Mutations in a minibinder designed against a DUF3396 domain-containing protein

The target was a DUF3396 domain-containing protein from Cystobacterineae, or possibly one domain of it.

Target sequence: MNEAYPLIRLRDRGGWLVGRDGIVVSFFIHRDHTEVAPAIWRAIETYRRAIPAGSLNWYTSDDGDMVPLDDAGWEHNRREVIDCLEGGGRTAELRESPSETGGYQAEYYGRLLNSPFHDAPATALAFTFPTEYLVRHGVEHLRTLTFQLARELPFSFGYASFAIVSTQDSWRSGDWGKTEALLARYPGLGALGAGTFSSRLGTRALSPAWITFLGQPLLGQLGGIDALRNALPFPEVSLLPMDGDRVLVTLDEWPDPIDTQTKAIPPQYRALARLMEPFLFQYEGEELLPFQHDTNEWLRRFLKPSRQ

Starting binder, 68 residues: MRRIIRRTITIINVGDYIMVVIHDRYDDNTLKTTVFIATGGKLYRFEINFNDLEQLFRIAVKKIKKEE

Here is the predicted structure of the unmutated complex.
């Protein structure tokens, strides 16, 4: 365990804590949400049991309002996820509060592959934790929980890492300049929104992370577990085969924000990025908006040479 | 007074509905989302604090049907 975790507190104009240091576990599944809904709900229940009672107190109603999460609210969300009575996508958002984050949140974006709303749909599921959860329970607990959350999900891609966790997309939280500086200093922080990429990711990948989940078709496209073994000959790396032609890649014993003021980017992050490079998400087009350009650059941060 | 520094307009056709979503980003880094839905010769306008286009559509259509 390392005491050098960044302390991140991002506040909006009203003083609400909208972003903080934490851990994210995210999955992207290239299936109609209707095919995976029971497995999604079981993962949400696993998350609920693993976090302190009373951590999730609000949900987004089907009118778009934040409402208190009581037993009826839990049943409502279960039905939204599982009972696919009409066509279209589904969402579930379970939060600590309407305005602030203490680090605990679950987000679900159930997509149909033929949706007219999304360029490249992927059903997405994300769970967050405050950094204190890792400190209290230890890394072995977090690794085991992350595997349990992933176990029944036929993901194409997923990850677990330190992150700026928020009630909004992490790089839109609070002061944008502060967020951008933190992401530049700490390339090991994940700052990716499940909602945004459920609309755009398809079967592509995001950046390597402490834990990187690879499933089909992506795993086959990059050459399977043999390609991973050949590309990742580092003693810190472990590869765990999972049922359904999936692999859990762990790049180090502990998650690492990678403070560039004190250390170089570990070579196993660069090696995995090189293997994944042809499949990394990229905003396309001749005239990209500034944030699209910045996102493309940031996703490729492990491919760039070290500065002298 | 704050100024719009970026405006994104998204137009989506879904069955008999046309949805236009306007995302405005201001110079103080705040966001505003306005949703227009055209259906049955009528135009409806909503301000919904949501970024997900599909969920915006579901919420907006539900509000329209509630009025009918």
């Amino acid at each position: 365990m390392n005491e050098a975790y960044p302390l991140i507190r991002l506040r909006d104009r009203g003083g609400w804590l909208v972003g903080r240091d934490g851990i994210v576990v995210s999955f992207f599944i290239h299936r109609d949400h209707t095919e995976v809904a029971p497995a999604i709900w079981r993962a949400i229940e696993t998350y609920r049991r693993a976090i302190p009672a009373g951590s999730l107190n609000w949900y987004t109603s089907d009118d778009g309002d934040m409402v208190p999460l009581d037993d009826a609210g839990w049943e409502h969300n279960r039905r939204e996820v599982i009972d696919c009575l009409e066509g279209g996508g589904r969402t579930a958002e379970l939060r600590e509060s309407p305005s602030e984050t203490g680090g605990y949140q679950a987000e679900y974006y159930g997509r149909l592959l033929n949706s007219p709303f999304h360029d490249a749909p992927a059903t997405a599921l994300a769970f967050t934790f405050p950094t204190e959860y890792l400190v209290r329970h230890g890394v072995e607990h977090l690794r085991t929980l992350t595997f349990q959350l992933a176990r029944e999900l036929p993901f194409s891609f997923g990850y677990a890492s330190f992150a700026i966790v928020s009630t909004q997309d992490s790089w839109r939280s609070g002061d944008w300049g502060k967020t951008e500086a933190l992401l530049a200093r700490y390339p090991g922080l994940g700052a990716l929104g499940a909602g945004t990429f459920s609309s755009r990711l398809g079967t592509r990948a995001l950046s390597p992370a402490w834990i990187t989940f690879l499933g089909q078709p992506l795993l086959g496209q990059l050459g399977g577990i043999d390609a991973l073994r050949n590309a990742l000959p580092f003693p810190e790396v472990s590869l765990l085969p999972m049922d359904g032609d999936r692999v859990l890649v762990t790049l180090d014993e502990w998650p690492d924000p990678i403070d560039t003021q004190t250390k170089a980017i570990p070579p196993q992050y660069r090696a995995l990025a090189r293997l994944m490079e042809p499949f990394l998400f990229q905003y396309e087009g001749e005239e990209l908006l500034p944030f699209q350009h910045d996102t493309n650059e940031w996703l490729r941060r492990f491919l760039k040479p070290s500065r002298q | 007074m704050r100024r719009i520094i970026r405006r994104t307009i998204t137009i989506i056709n879904v069955g008999d509905y046309i949805m236009v979503v306007i995302h405005d980003r201001y110079d103080d880094n705040t966001l505003k989302t306005t949703v227009f839905i055209a259906t049955g010769g009528k135009l409806y306008r909503f301000e919904i604090n949501f970024n997900d286009l599909e969920q915006l559509f579901r919420i907006a259509v539900k509000k329209i049907k509630k009025e009918e």

The site on the target included an acidic stretch (Asp62, Asp63, Asp65), strand residues Thr91 and Glu93, and loops bearing Arg111, Phe117 and His118. Nothing was measured in the laboratory; all structures and outcomes were computed. Below, mutated residues belong to the binder and their contact partners to the target.

Round 1. The starting design received isoleucine in place of Val14, glutamate in place of Lys62 and valine in place of Lys63. Strand residue Val14 had rested on target Phe117; in the helix, Lys62 had formed salt bridges with Asp62 and Asp63, and Lys63 had grazed Asp63. Carrying these mutations, the binder formed a far weaker predicted interaction and could not be placed reliably. Charge repulsion at position 62 was a plausible cause, though untested alone.

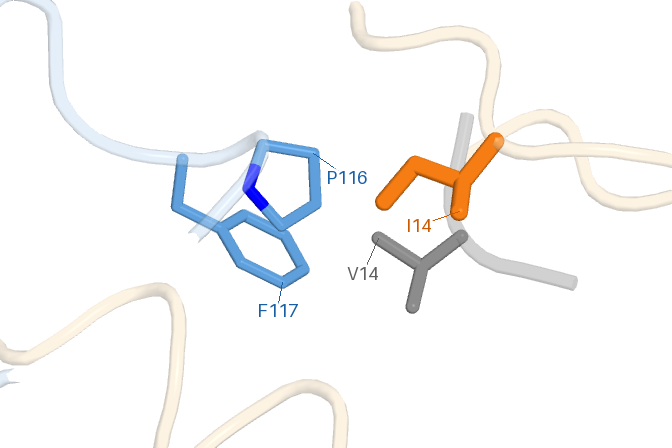
Isoleucine in place of Val14 near target Pro116 and Phe117, with the old side chain gray, the new one orange and target residues blue. Dashes in these pictures mark polar contacts in a single prediction; the description keeps to bonds found in a majority of the models.

Round 2. Valine was put in place of Asp52, a loop residue salt-bridged to target Arg111. The outcome for predicted engagement was a large loss, with no dependable binding mode. This single change suggested that Arg111 needed an acidic partner here, although valine might also have strained the loop.

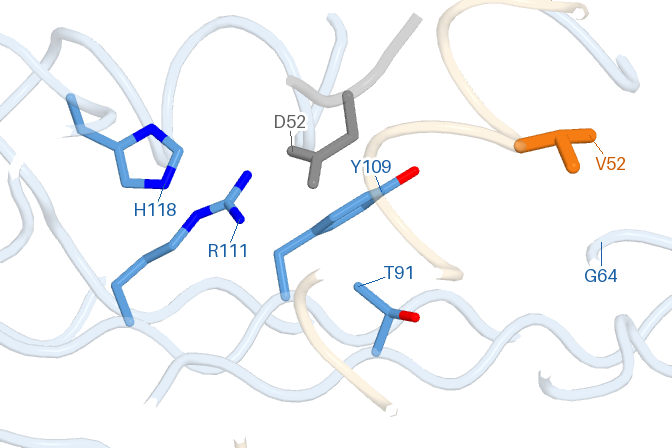
Valine in place of Asp52, overlaid on the earlier pose, with target Gly64, Thr91, Tyr109, Arg111 and His118.

Round 3. The mutations were alanine in place of Ile12, asparagine in place of Asp28 and leucine in place of Phe50. Strand residue Ile12 had contacted target Phe117; in loops, Asp28 had paired with Arg13 and Phe50 had lain against Thr60 and Glu93. When they were introduced, predicted binding declined sharply and no credible pose emerged. Reduced packing, the lost charge or both could have been responsible.

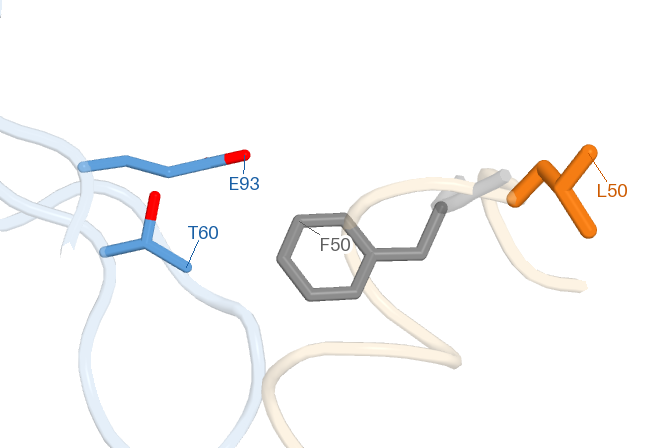
Leucine in place of Phe50, overlaid on the earlier pose, with target Thr60 and Glu93.

Round 4. Arginine was put in place of Lys62, the helix residue paired with target Asp62 and Asp63. The binder formed a stronger predicted interaction and became the current lead. Arg62 lay against Asp62 and formed salt bridges with Asp62 and Glu80, while binder Asn29 lost its hydrogen bond to the target's Gly174 backbone. The longer side chain and broad guanidinium group probably spanned these acids better.

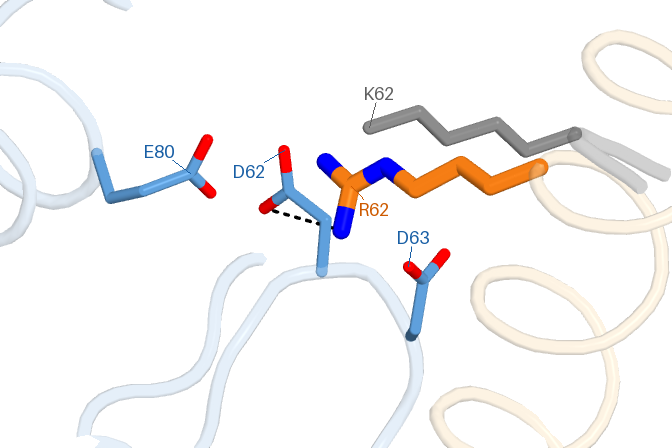
Arginine in place of Lys62, with target Asp62, Asp63 and Glu80.

Round 5. Lysine was put in place of Arg6, a strand residue that now formed a salt bridge with target Glu286 and a hydrogen bond to the Glu287 backbone. Predicted engagement was essentially unchanged, and the lead was retained. Lys6 merely brushed Glu287, implying that the arginine's contacts contributed little.

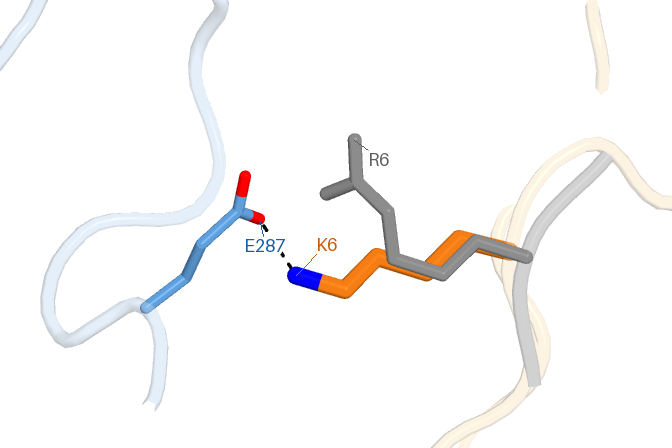
Lysine in place of Arg6 near target Glu287, with the old binder overlaid on the new pose.

Round 6. Glutamine was put in place of Glu68, the C-terminal residue, which had no persistent target contact. Predicted binding improved, and this variant became the current lead. Gln68 also stayed clear of the target, although binder Leu31 and Asn51 gained packing against target Trp171. Removing a negative charge might have suited the acidic site, but no direct contact explained the gain.

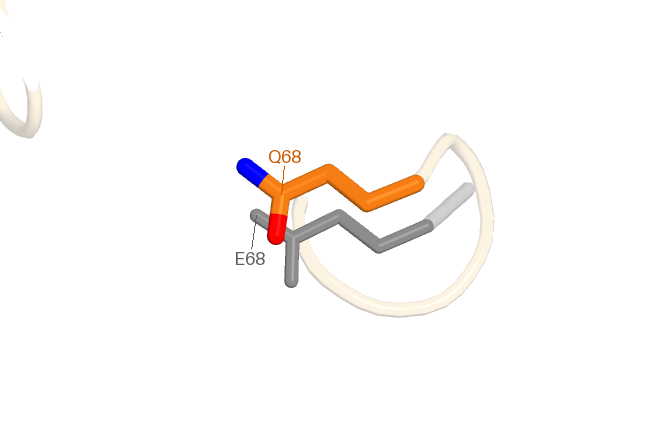
Glutamine in place of Glu68, with no target residue near enough to be drawn.

Round 7. The strands received lysine in place of Arg6, glutamine in place of Met19 and isoleucine in place of His23. Arg6 had skimmed target Glu286, Met19 had rested on Phe117, and His23 had lacked a regular partner. The predicted interaction roughly matched that of the current lead, which was kept. Lys6 made no lasting contact, Gln19 only grazed Phe117, and Ile23 met Leu288. Small gains and losses may have cancelled.

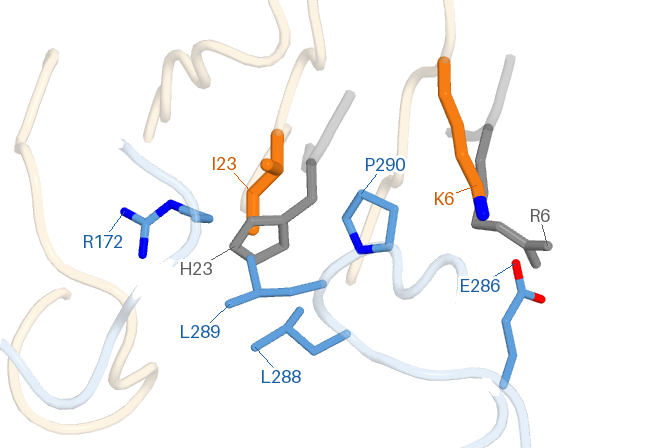
Lysine in place of Arg6 and isoleucine in place of His23, with target Arg172, Glu286, Leu288, Leu289 and Pro290.

Round 8. The mutations were tyrosine in place of Leu31, serine in place of Ile59 and histidine in place of Lys66. Strand residue Leu31 had contacted target Trp171 and Arg172; in the helix, Ile59 had covered Asp63 and Gly64, and Lys66 had paired with Asp63. The outcome for predicted engagement was a loss, so the lead stood. The binder shifted: Tyr31 scarcely reached Arg172, Ser59 hydrogen-bonded to Asp63, and His66 had no stable partner. The new polar contacts apparently did not offset the lost packing and salt bridge.

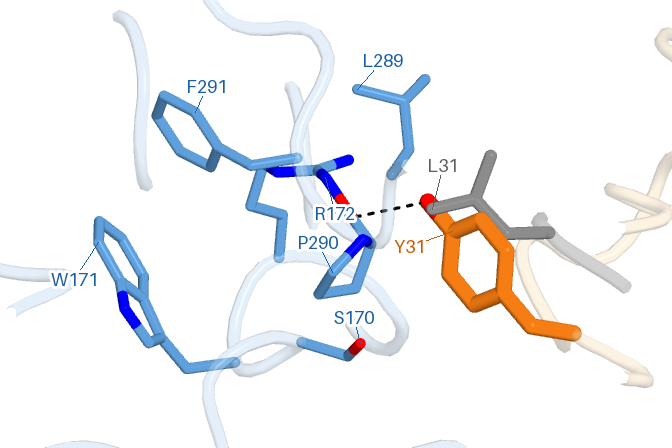
Tyrosine in place of Leu31, with target Ser170, Trp171, Arg172, Leu289, Pro290 and Phe291.

Round 9. The lead received leucine in place of Arg25, lysine in place of Glu54 and valine in place of Arg58. Strand residue Arg25 had brushed target Glu287 and Leu289. In the helix, Glu54 had formed a salt bridge with Arg111, hydrogen-bonded to His118 and the Gly89 backbone, and touched Phe117; Arg58 had paired with Glu80 while close to the like-charged Arg90. Predicted binding declined steeply, leaving no trustworthy pose, and the set was discarded. Charge reversal beside Arg111 was the likeliest cause, though it was not isolated.

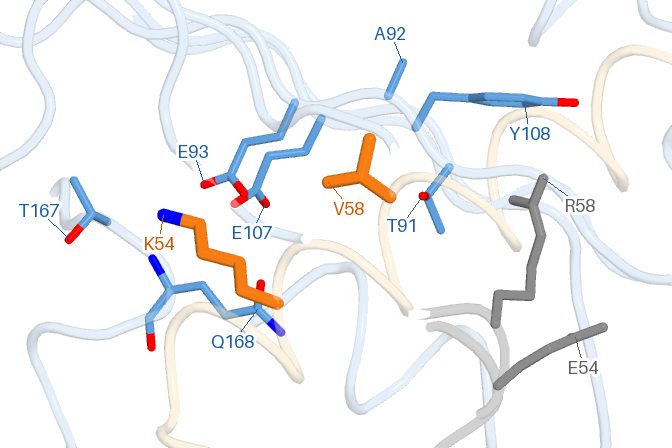
Lysine in place of Glu54 and valine in place of Arg58, overlaid on the earlier pose, with target Thr91, Ala92, Glu93, Glu107, Tyr108, Thr167 and Gln168.

Round 10. The mutations were lysine in place of Arg6, threonine in place of Asn51 and asparagine in place of Arg58. Arg6 had skimmed target Glu286, loop residue Asn51 had contacted Trp171, and Arg58 had paired with Glu80 near Arg90. The predicted interaction was stronger, making this the current lead. Lys6 paired with Glu286, Thr51 lay against Arg172, and Asn58 hydrogen-bonded to the Gly89 backbone, while binder Arg62 regained its bridge to Glu80. Relief of repulsion from Arg90 may have helped, but no single mutation could be credited.

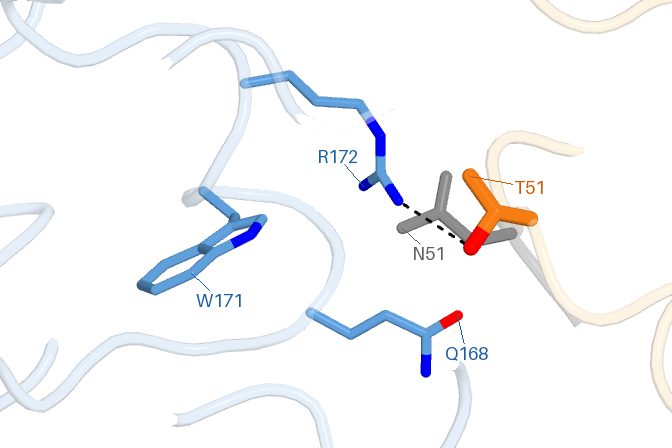
Threonine in place of Asn51, with target Gln168, Trp171 and Arg172.

Round 11. Arginine was put in place of Lys63, a helix residue that rested on target Asp63 and hydrogen-bonded to its backbone. The outcome for predicted engagement was no appreciable change, and the mutation was not adopted. Arg63 reproduced these contacts, suggesting that either basic residue served.

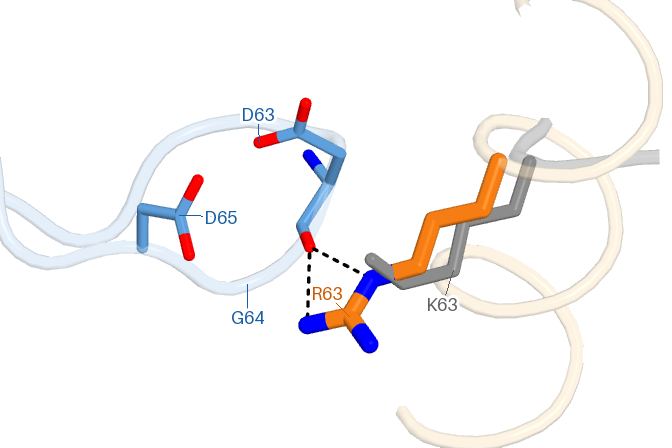
Arginine in place of Lys63, with target Asp63, Gly64 and Asp65.

Round 12. The lead received glutamate in place of Arg3, isoleucine in place of Leu31 and arginine in place of Lys63. Loop residue Arg3 had no regular partner, Leu31 had contacted target Arg172, and Lys63 had engaged Asp63. Predicted binding held about steady, and the lead remained. Glu3 stayed unengaged, Ile31 preserved the packing, and Arg63 added a salt bridge to Asp65. Any benefit may have been offset by binder Arg2 approaching the like-charged target Arg13.

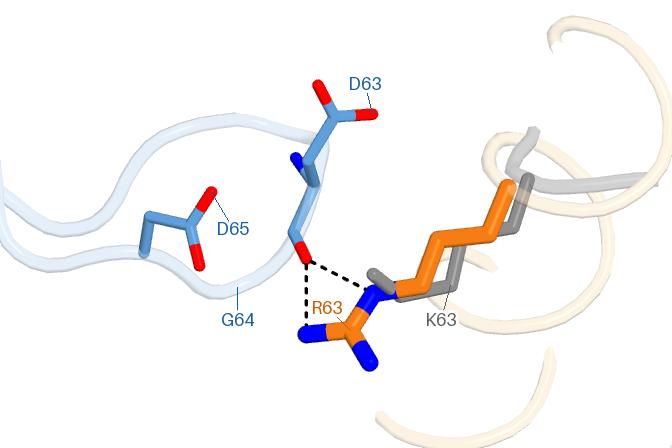
Arginine in place of Lys63, one of this round's mutations, with target Asp63, Gly64 and Asp65.

Round 13. Valine was put in place of Ile12, which lay against target Phe117. The predicted interaction was comparable to that of the current lead, which was retained. Val12 still reached the ring, so a smaller branched side chain apparently sufficed.

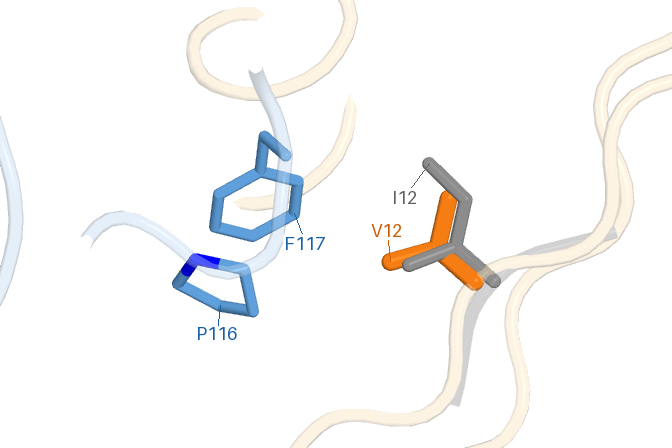
Valine in place of Ile12, with target Pro116 and Phe117.

Round 14. The mutations were glutamine in place of Met19, isoleucine in place of His23 and arginine in place of Lys63, residues that had contacted target Phe117, Leu288 and Asp63, respectively. Predicted engagement improved, and all were carried forward. Gln19 only grazed Phe117, Ile23 had no persistent partner, and Arg63 kept the backbone hydrogen bond; binder Phe50 gained packing against target Gln168. Each mutation had appeared in a neutral round, and the contacts did not clearly explain the gain.

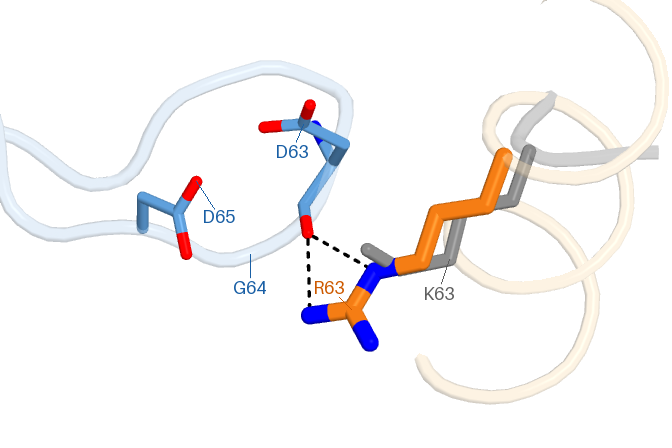
Arginine in place of Lys63, shown beside target Asp63, Gly64 and Asp65.

The round 14 design was the best overall, with a confidently modelled interface and far better predicted binding than the start. It carried Lys6, Gln19, Ile23, Thr51, Asn58, Arg62, Arg63 and Gln68.

Final sequence: MRRIIKRTITIINVGDYIQVVIIDRYDDNTLKTTVFIATGGKLYRFEINFTDLEQLFNIAVRRIKKEQ

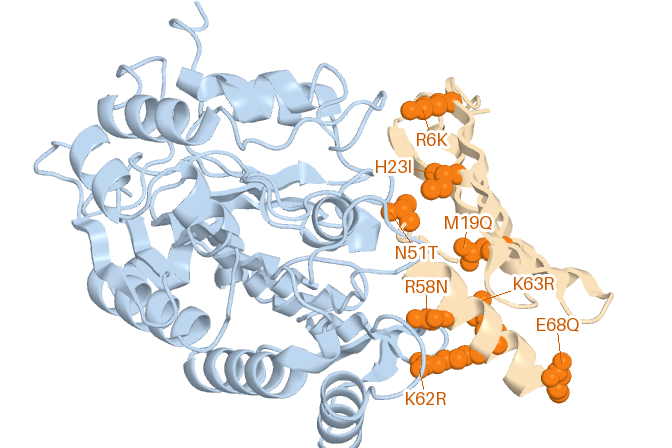
The final complex, with the target pale blue, the binder pale orange and side chains differing from the start as orange spheres.

Overall, the predictions favored acidic residues at binder positions 52 and 54, facing target Arg111, and basic residues at 62, 63 and 66, facing the acidic stretch, with arginine preferred at 62. They favored hydrophobic cover of target Phe117 by binder Ile12 (or valine), Val14, Leu53 and Phe57, of which the last two were never varied. On the evidence of grouped mutations only, they also favored Asp28 opposite target Arg13, bulky nonpolar residues at 50 and 59, and neutral, polar asparagine at 58 near target Arg90. The changes to avoid were removal of the charge at 52 and, less certainly, charge reversal at 54 or 62 and several simultaneous cuts to packing and salt bridges.